Interviewer: An arginine stands out at this site on the target, the antitoxin Xre/MbcA/ParS-like toxin-binding domain-containing protein from Gammaproteobacteria, because several loops of our nanobody lie near it.

The target sequence is: MNTVYSNRPVSEEVVAKALINTKKELELSNEVVGNIIGVNASTMSRIVKNGHIKNAKTLEASLLLIRVYRSLYAILGGSHEAMRHWLTSQNKHLHGIPILQLQEMVGLVNVVQYLDAMRGRA

The starting nanobody is: QVQLQESGGGLVQPGGSLRLSCAASGFTSRIFAMGWFRQAPGKEREFVAASMERLRATNYADSVKGRFTISTDNAKNTVYLQMNSLNSGDTAVYYCAATTAINPQPTKPSDYAYWGQGTQVTVSS

Computed backbone of the complex, before any changes:
Amino acid sequence: MNTVYSNRPVSEEVVAKALINTKKELELSNEVVGNIIGVNASTMSRIVKNGHIKNAKTLEASLLLIRVYRSLYAILGGSHEAMRHWLTSQNKHLHGIPILQLQEMVGLVNVVQYLDAMRGRA
Amino acid sequence: QVQLQESGGGLVQPGGSLRLSCAASGFTSRIFAMGWFRQAPGKEREFVAASMERLRATNYADSVKGRFTISTDNAKNTVYLQMNSLNSGDTAVYYCAATTAINPQPTKPSDYAYWGQGTQVTVSS
Repeated sequence: MNTVYSNRPVSEEVVAKALINTKKELELSNEVVGNIIGVNASTMSRIVKNGHIKNAKTLEASLLLIRVYRSLYAILGGSHEAMRHWLTSQNKHLHGIPILQLQEMVGLVNVVQYLDAMRGRA
Repeated sequence: QVQLQESGGGLVQPGGSLRLSCAASGFTSRIFAMGWFRQAPGKEREFVAASMERLRATNYADSVKGRFTISTDNAKNTVYLQMNSLNSGDTAVYYCAATTAINPQPTKPSDYAYWGQGTQVTVSS
């Protein structure tokens, strides 16, 4: 699994590929990923098929979700079951279940910031 | 081989109750959600109820809220549907369904990859 760092310019095709891999590795539905990045399930299905993300805000949200995956991977030692468990369990610091939080714009940012802080403490 | 096996269907009088069971076997990934759908003759398969055990969450179709209860026995990989106050509109083939994909709102047939064969529920009047 390749980790993408957000401080470099990346092509839309590279971001789409990383997003699709994130979806596959965490076993997220098209509906869930779509809610996180601001598209409907049909559009997410087309991204999976065609490897293109055209909208700039969708691209930014995609990069944030990819960063969530990278952070979880690093913190939890690459265990996919541990990452899926974390996403679906109540988290006291986030005041909710991360996968539900991720589906709102403010929640996505909060989870990224929380995980960035956790990585900095290691 | 992944299998979902329903049981508990049958004939019941209006106002009666039935309890459906669905046993899951052969899954290599952890099940995220199990649910029930139903299909009456000439109609589309419709959502009835779903349980997302890891989220401690359930979802019900409006037509069954307060009358039906979904529950699970994780030790047996089994989901149940307790159906009370049955009426003729509940007559249908009931299907158990399961998915391993994370989806907090798995209310559409397309949200589920695995399906049982169905069990007939008939409310006579």

How do they meet?

Designer: Every structure and outcome here is a computer prediction, untested by experiment. Numbering is sequential along each chain, with no antibody scheme, and that arginine is target R84. In the binder's CDR3, I102 rests against it and pairs backbones with target E27 and S29. In CDR2, L55 lies on target T88 and I97, while R54 forms a salt bridge with target E81.

Interviewer: That design is our baseline. What about N to S at position 103 of the binder, where the asparagine leans on target S29?

Designer: The edit is predicted to be harmful. The mutant has no reliable placement on the target, so its contacts can't tell us why.

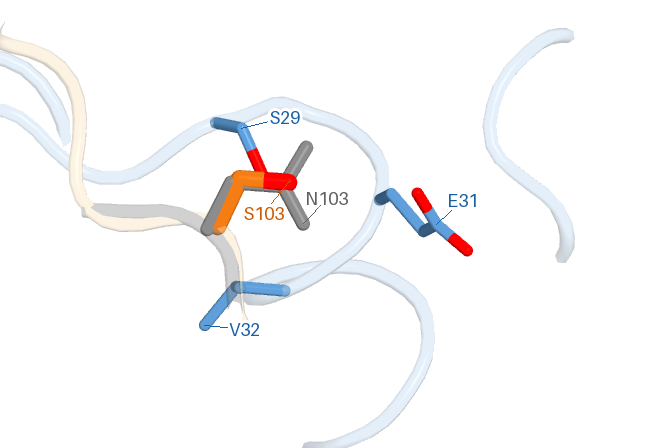
N to S at position 103 near target S29, E31 and V32, with the old side chain gray, the new one orange and target residues blue. Here and below, any dashes link polar atoms that lie close in one sampled model; the text counts only contacts that most of the models share.

Interviewer: Take A to N at position 101, I to Q at position 102 and D to E at position 111. A101 grazes target E27 and S29, I102 nestles among target L28, R84, T88 and I99, and D111 sits near the like charge of target E31.

Designer: This mutant is predicted to bind more weakly, and its position is uncertain. A polar amide may suit the largely nonpolar surroundings of I102 poorly, but the edits can't be separated.

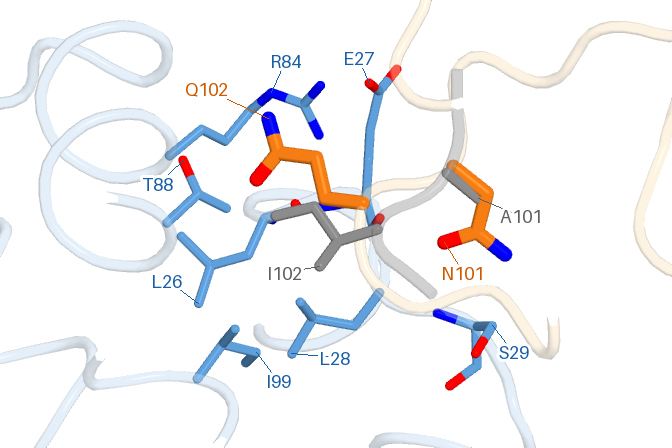
I to Q at position 102 and A to N at position 101, overlaid on the baseline pose by target E27, L28 and S29.

Interviewer: And T to Y at position 100, N to T at position 103 and K to D at position 108? T100 has a backbone hydrogen bond to target R84, N103 touches target S29, and K108 skims target E31.

Designer: The calculation disfavors them and gives no dependable complex. Tyrosine might crowd target R84, and aspartate might repel target E31.

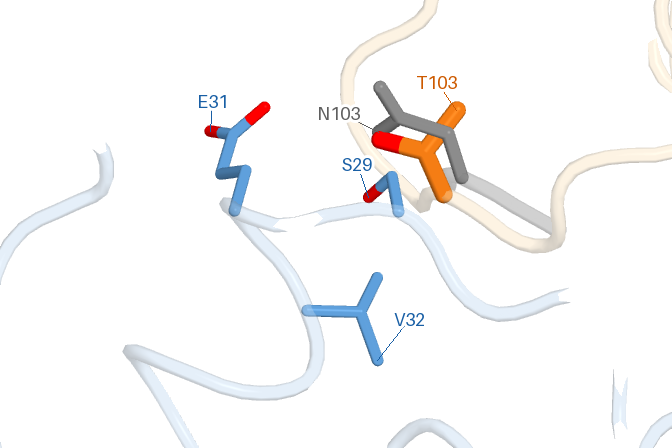
N to T at position 103, beside target S29, E31 and V32.

Interviewer: Suppose we combine L to Q at position 55, T to N at position 100 and K to Y at position 108. That involves the leucine on target T88 and I97, the bond to target R84 and the faint contact with target E31.

Designer: Together they are predicted to diminish binding. No clear arrangement emerges, though lost hydrophobic contact at position 55 could contribute.

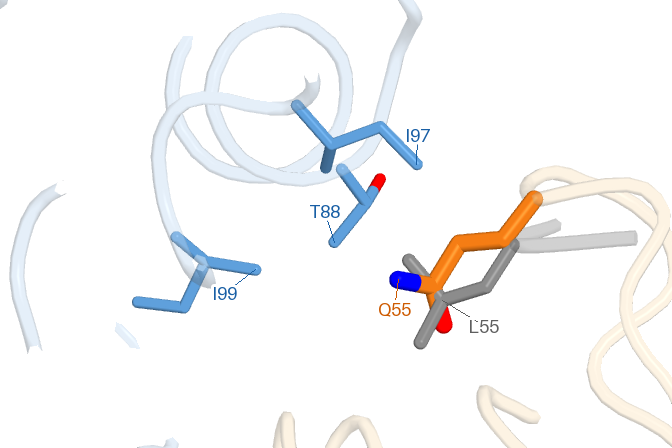
L to Q at position 55, with target T88, I97 and I99.

Interviewer: What does L to T at position 55 do alone, at that contact with target T88 and I97?

Designer: It is predicted to be harmful, leaving the nanobody without a settled position. Threonine is shorter and more polar, so it probably covers that patch less well.

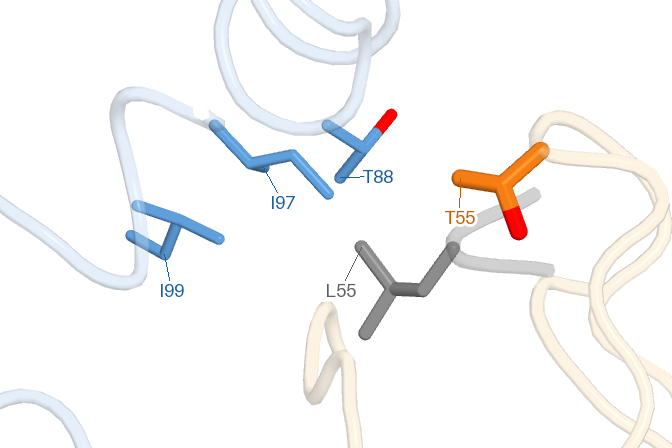
L to T at position 55, facing target T88, I97 and I99.

Interviewer: How about I to V at position 102, trimming the side chain that lies among target L28, R84, T88 and I99?

Designer: Weaker binding is predicted, with no trustworthy geometry. Valine could make the same backbone bonds, which suggests that the extra carbon of isoleucine helps fill the space.

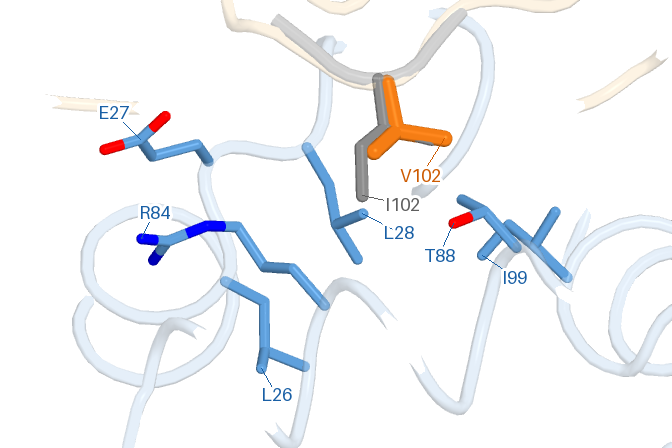
I to V at position 102, among target L28, R84, T88 and I99.

Interviewer: Consider R to Y at position 30, P to W at position 104 and Q to I at position 105. R30, in CDR1, brushes target E81 and R84, P104 rests on target V32 and L100, and Q105 just reaches target E31.

Designer: The combination is disfavored by the calculation. It removes a charge and adds bulky rings, but without a credible complex the cause stays open.

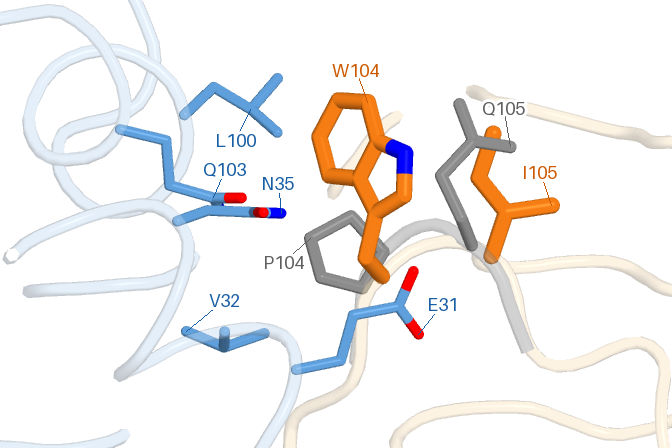
P to W at position 104 and Q to I at position 105, near target E31, V32 and L100.

Interviewer: L to I at position 55 keeps a hydrophobic side chain opposite target T88 and I97. How does it fare?

Designer: It is predicted to diminish binding, and the new contacts are unclear. Isoleucine matches leucine in size but branches nearer the backbone, so shape seems to matter here.

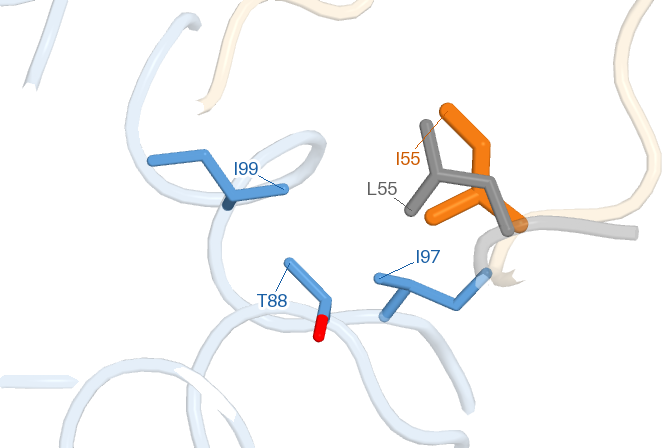
L to I at position 55, beside target T88, I97 and I99.

Interviewer: What about T to S at position 100, the residue with the backbone bond to target R84?

Designer: That edit is predicted to be helpful, and it joins the baseline. S100 keeps the bond and adds a hydrogen bond to target E27. Dropping the methyl group may free the hydroxyl to turn toward the carboxylate.

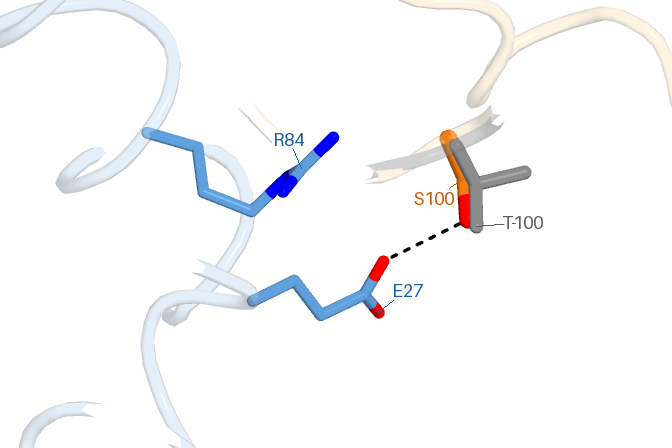
T to S at position 100, with target E27 and R84.

Interviewer: Now take R to N at position 30, I to Y at position 102 and N to T at position 103. In this baseline R30 forms a salt bridge with target E81, I102 occupies its pocket by target L28, and N103 meets target S29.

Designer: The mutant is predicted to bind far more weakly and can't be placed reliably. Losing the charge pair or overfilling the pocket could each contribute.

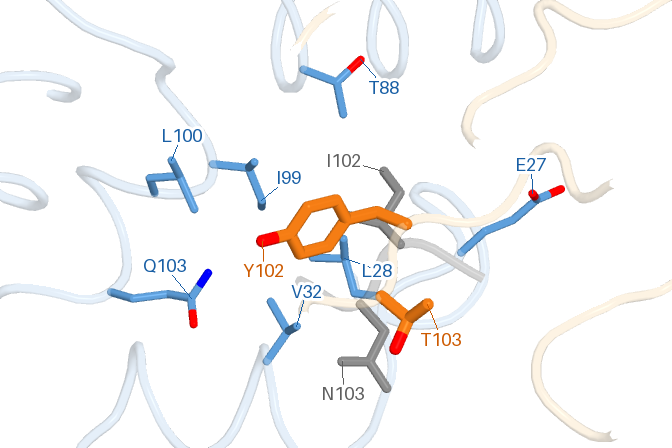
I to Y at position 102 and N to T at position 103, near target L28, V32, T88 and I99.

Interviewer: And S to W at position 100, replacing the serine bonded to target E27 and R84?

Designer: It is predicted to be very harmful, with no convincing fit. Tryptophan lacks the hydroxyl and is probably too large for this spot.

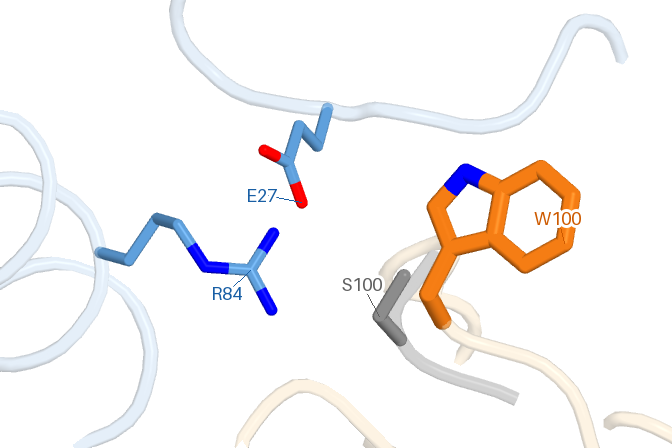
S to W at position 100, beside target E27 and R84.

Interviewer: What happens with P to Y at position 104, where proline lies against target V32 and L100?

Designer: The calculation disfavors it. Y104 keeps target L100, leaves target V32, and both touches and hydrogen bonds to target Q103. Binder R54 gains contact with target H85 and trades packing for a hydrogen bond at target T88, while binder R30 loses its bridge to target E81. The large ring may shift the whole nanobody.

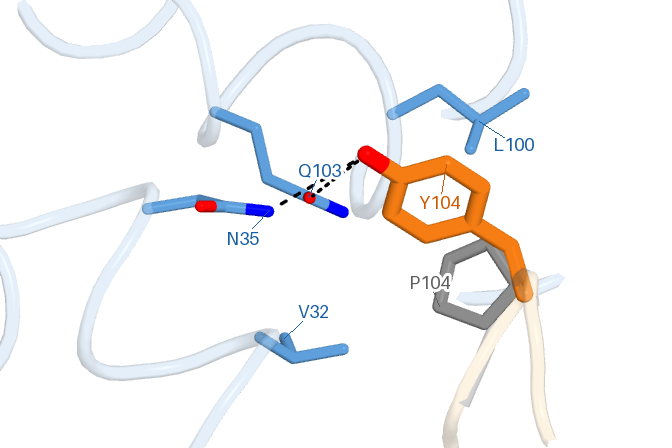
P to Y at position 104, with target V32, L100 and Q103.

Interviewer: Try R to Y at position 30, F to W at position 32 and I to Y at position 102. R30 pairs with target E81, and F32 and I102 both contact target T88.

Designer: They are predicted to diminish binding sharply, and the complex is poorly defined. Larger rings may compete for room around target T88, though no single edit can be blamed.

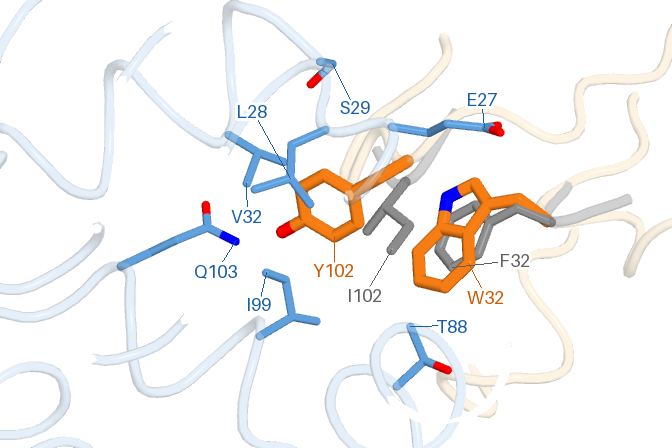
I to Y at position 102 and F to W at position 32, overlaid on the baseline pose by target L28, T88 and I99.

Interviewer: What of R to T at position 54, L to F at position 55 and I to T at position 102? All three original residues touch target T88, and R54 also bridges to target E81.

Designer: Much weaker binding is predicted, with no firm placement. Altering CDR2 and CDR3 together may disturb both sides of the contact around target T88.

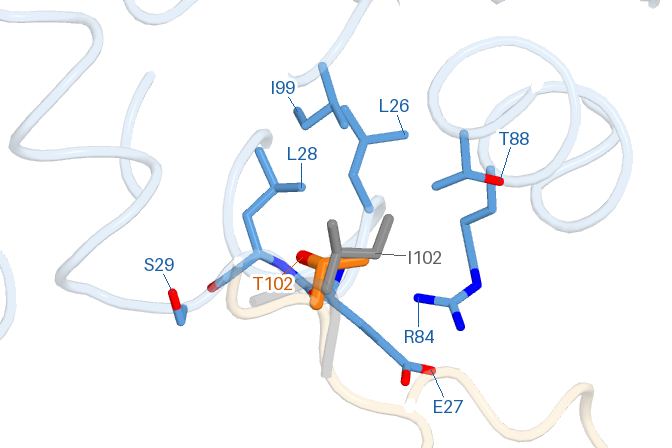
I to T at position 102, overlaid on the baseline pose among target L28, R84, T88 and I99.

Interviewer: Then there is R to K at position 54, I to V at position 102 and D to R at position 111. These involve the bridge to target E81, the pocket by target L28 and the like charge near target E31.

Designer: The calculation strongly disfavors this mutant and leaves its contacts unresolved. Reversing the charge near target E31 looks reasonable, but its effect is hidden among the others, and the valine is already disfavored alone.

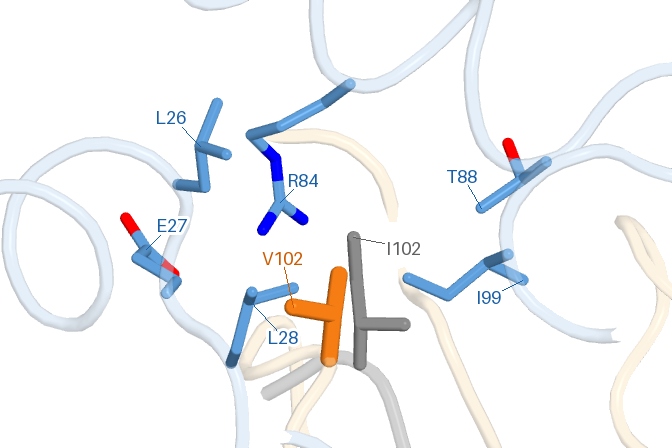
I to V at position 102, overlaid on the baseline pose near target L28, R84, T88 and I99.

Interviewer: How does P to T at position 104 compare with the proline on target V32 and L100?

Designer: It is predicted to boost binding greatly, so the baseline now carries S100 and T104. The threonine touches target L100 and hydrogen bonds to target Q103, and binder R54 gains a hydrogen bond to target T88. The tyrosine mutant has those bonds too, so they can't explain the gain alone. Perhaps a small polar residue relaxes proline's backbone constraint without adding much bulk.

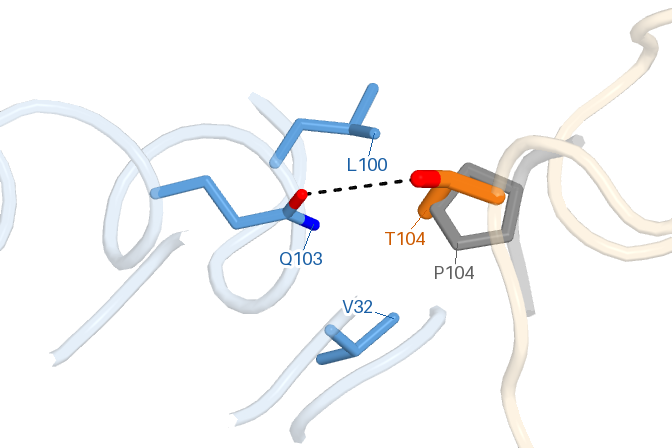
P to T at position 104, near target V32, L100 and Q103.

Interviewer: And L to Y at position 55, where leucine covers target T88 and I97?

Designer: That mutant is predicted to bind more weakly. Y55 keeps both contacts and reaches target I99. Binder R54 gains a salt bridge with target E81, and binder N103 a hydrogen bond to target S29. Binder R30 moves away from target R84 but loses the bridge it makes to target E27 in this baseline. These mixed changes don't explain the result, though the ring may nudge the loops out of place.

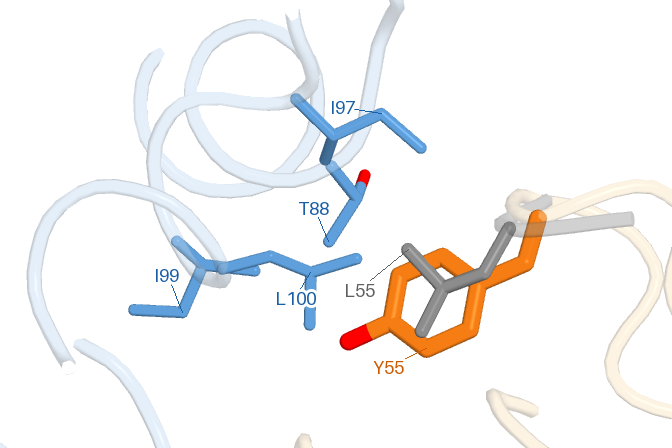
L to Y at position 55, with target T88, I97 and I99.

Interviewer: Consider M to I at position 52, A to T at position 101 and N to S at position 103. M52 has no consistent target contact, A101 grazes target E27 and S29, and N103 rests on target S29.

Designer: This mutant is predicted to bind more tightly and becomes the baseline. I52 still has no regular partner, T101 settles against target S29, and S103 hydrogen bonds to target E31. That serine is disfavored alone in the starting design, so either its surroundings now suit it or the other edits outweigh it.

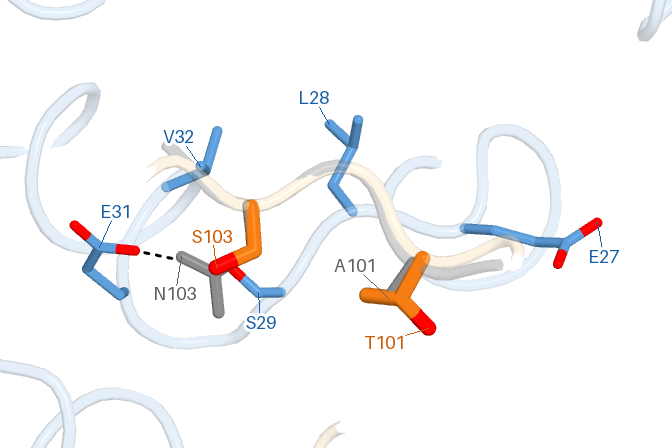
N to S at position 103 and A to T at position 101, beside target E27, S29 and E31.

Interviewer: Which design comes out best overall?

Designer: That one, which the calculation favors far above the start and places with confidence. It carries I52, S100, T101, S103 and T104, and reads: QVQLQESGGGLVQPGGSLRLSCAASGFTSRIFAMGWFRQAPGKEREFVAASIERLRATNYADSVKGRFTISTDNAKNTVYLQMNSLNSGDTAVYYCAATSTISTQPTKPSDYAYWGQGTQVTVSS

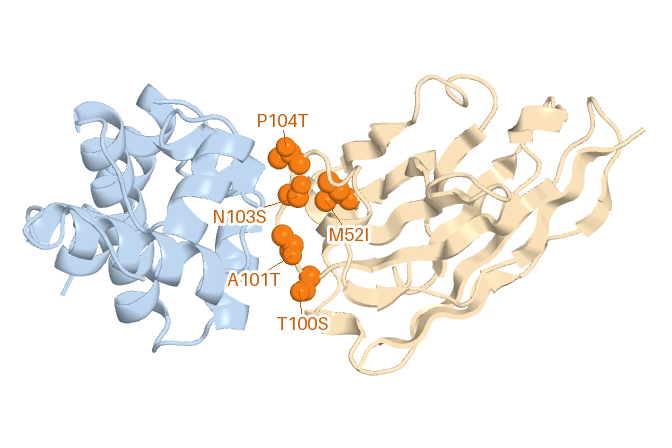
The final complex, with the target pale blue, the binder pale orange and side chains that differ from the start as orange spheres.

Interviewer: So what does this target want from a binder?

Designer: The predictions favor a CDR3 anchored by I102, its backbone paired with target E27 and S29 and its side chain against target L28, R84 and T88. Around it they favor small hydroxyl-bearing residues. Binder S100 bonds to target E27 and R84, T101 touches target S29, and in the final complex S103 and T104 both bond to target E31. Of those four, only S100 and T104 are supported by single edits.

Outside CDR3, the favored design keeps L55 on target I97, F32 on target T88, R30 paired with target E27, and R54 hydrogen bonded to target H85, T88 and S89. The predictions argue against large rings at binder positions 100 and 104, and against replacing L55 or I102, even with close chemical relatives.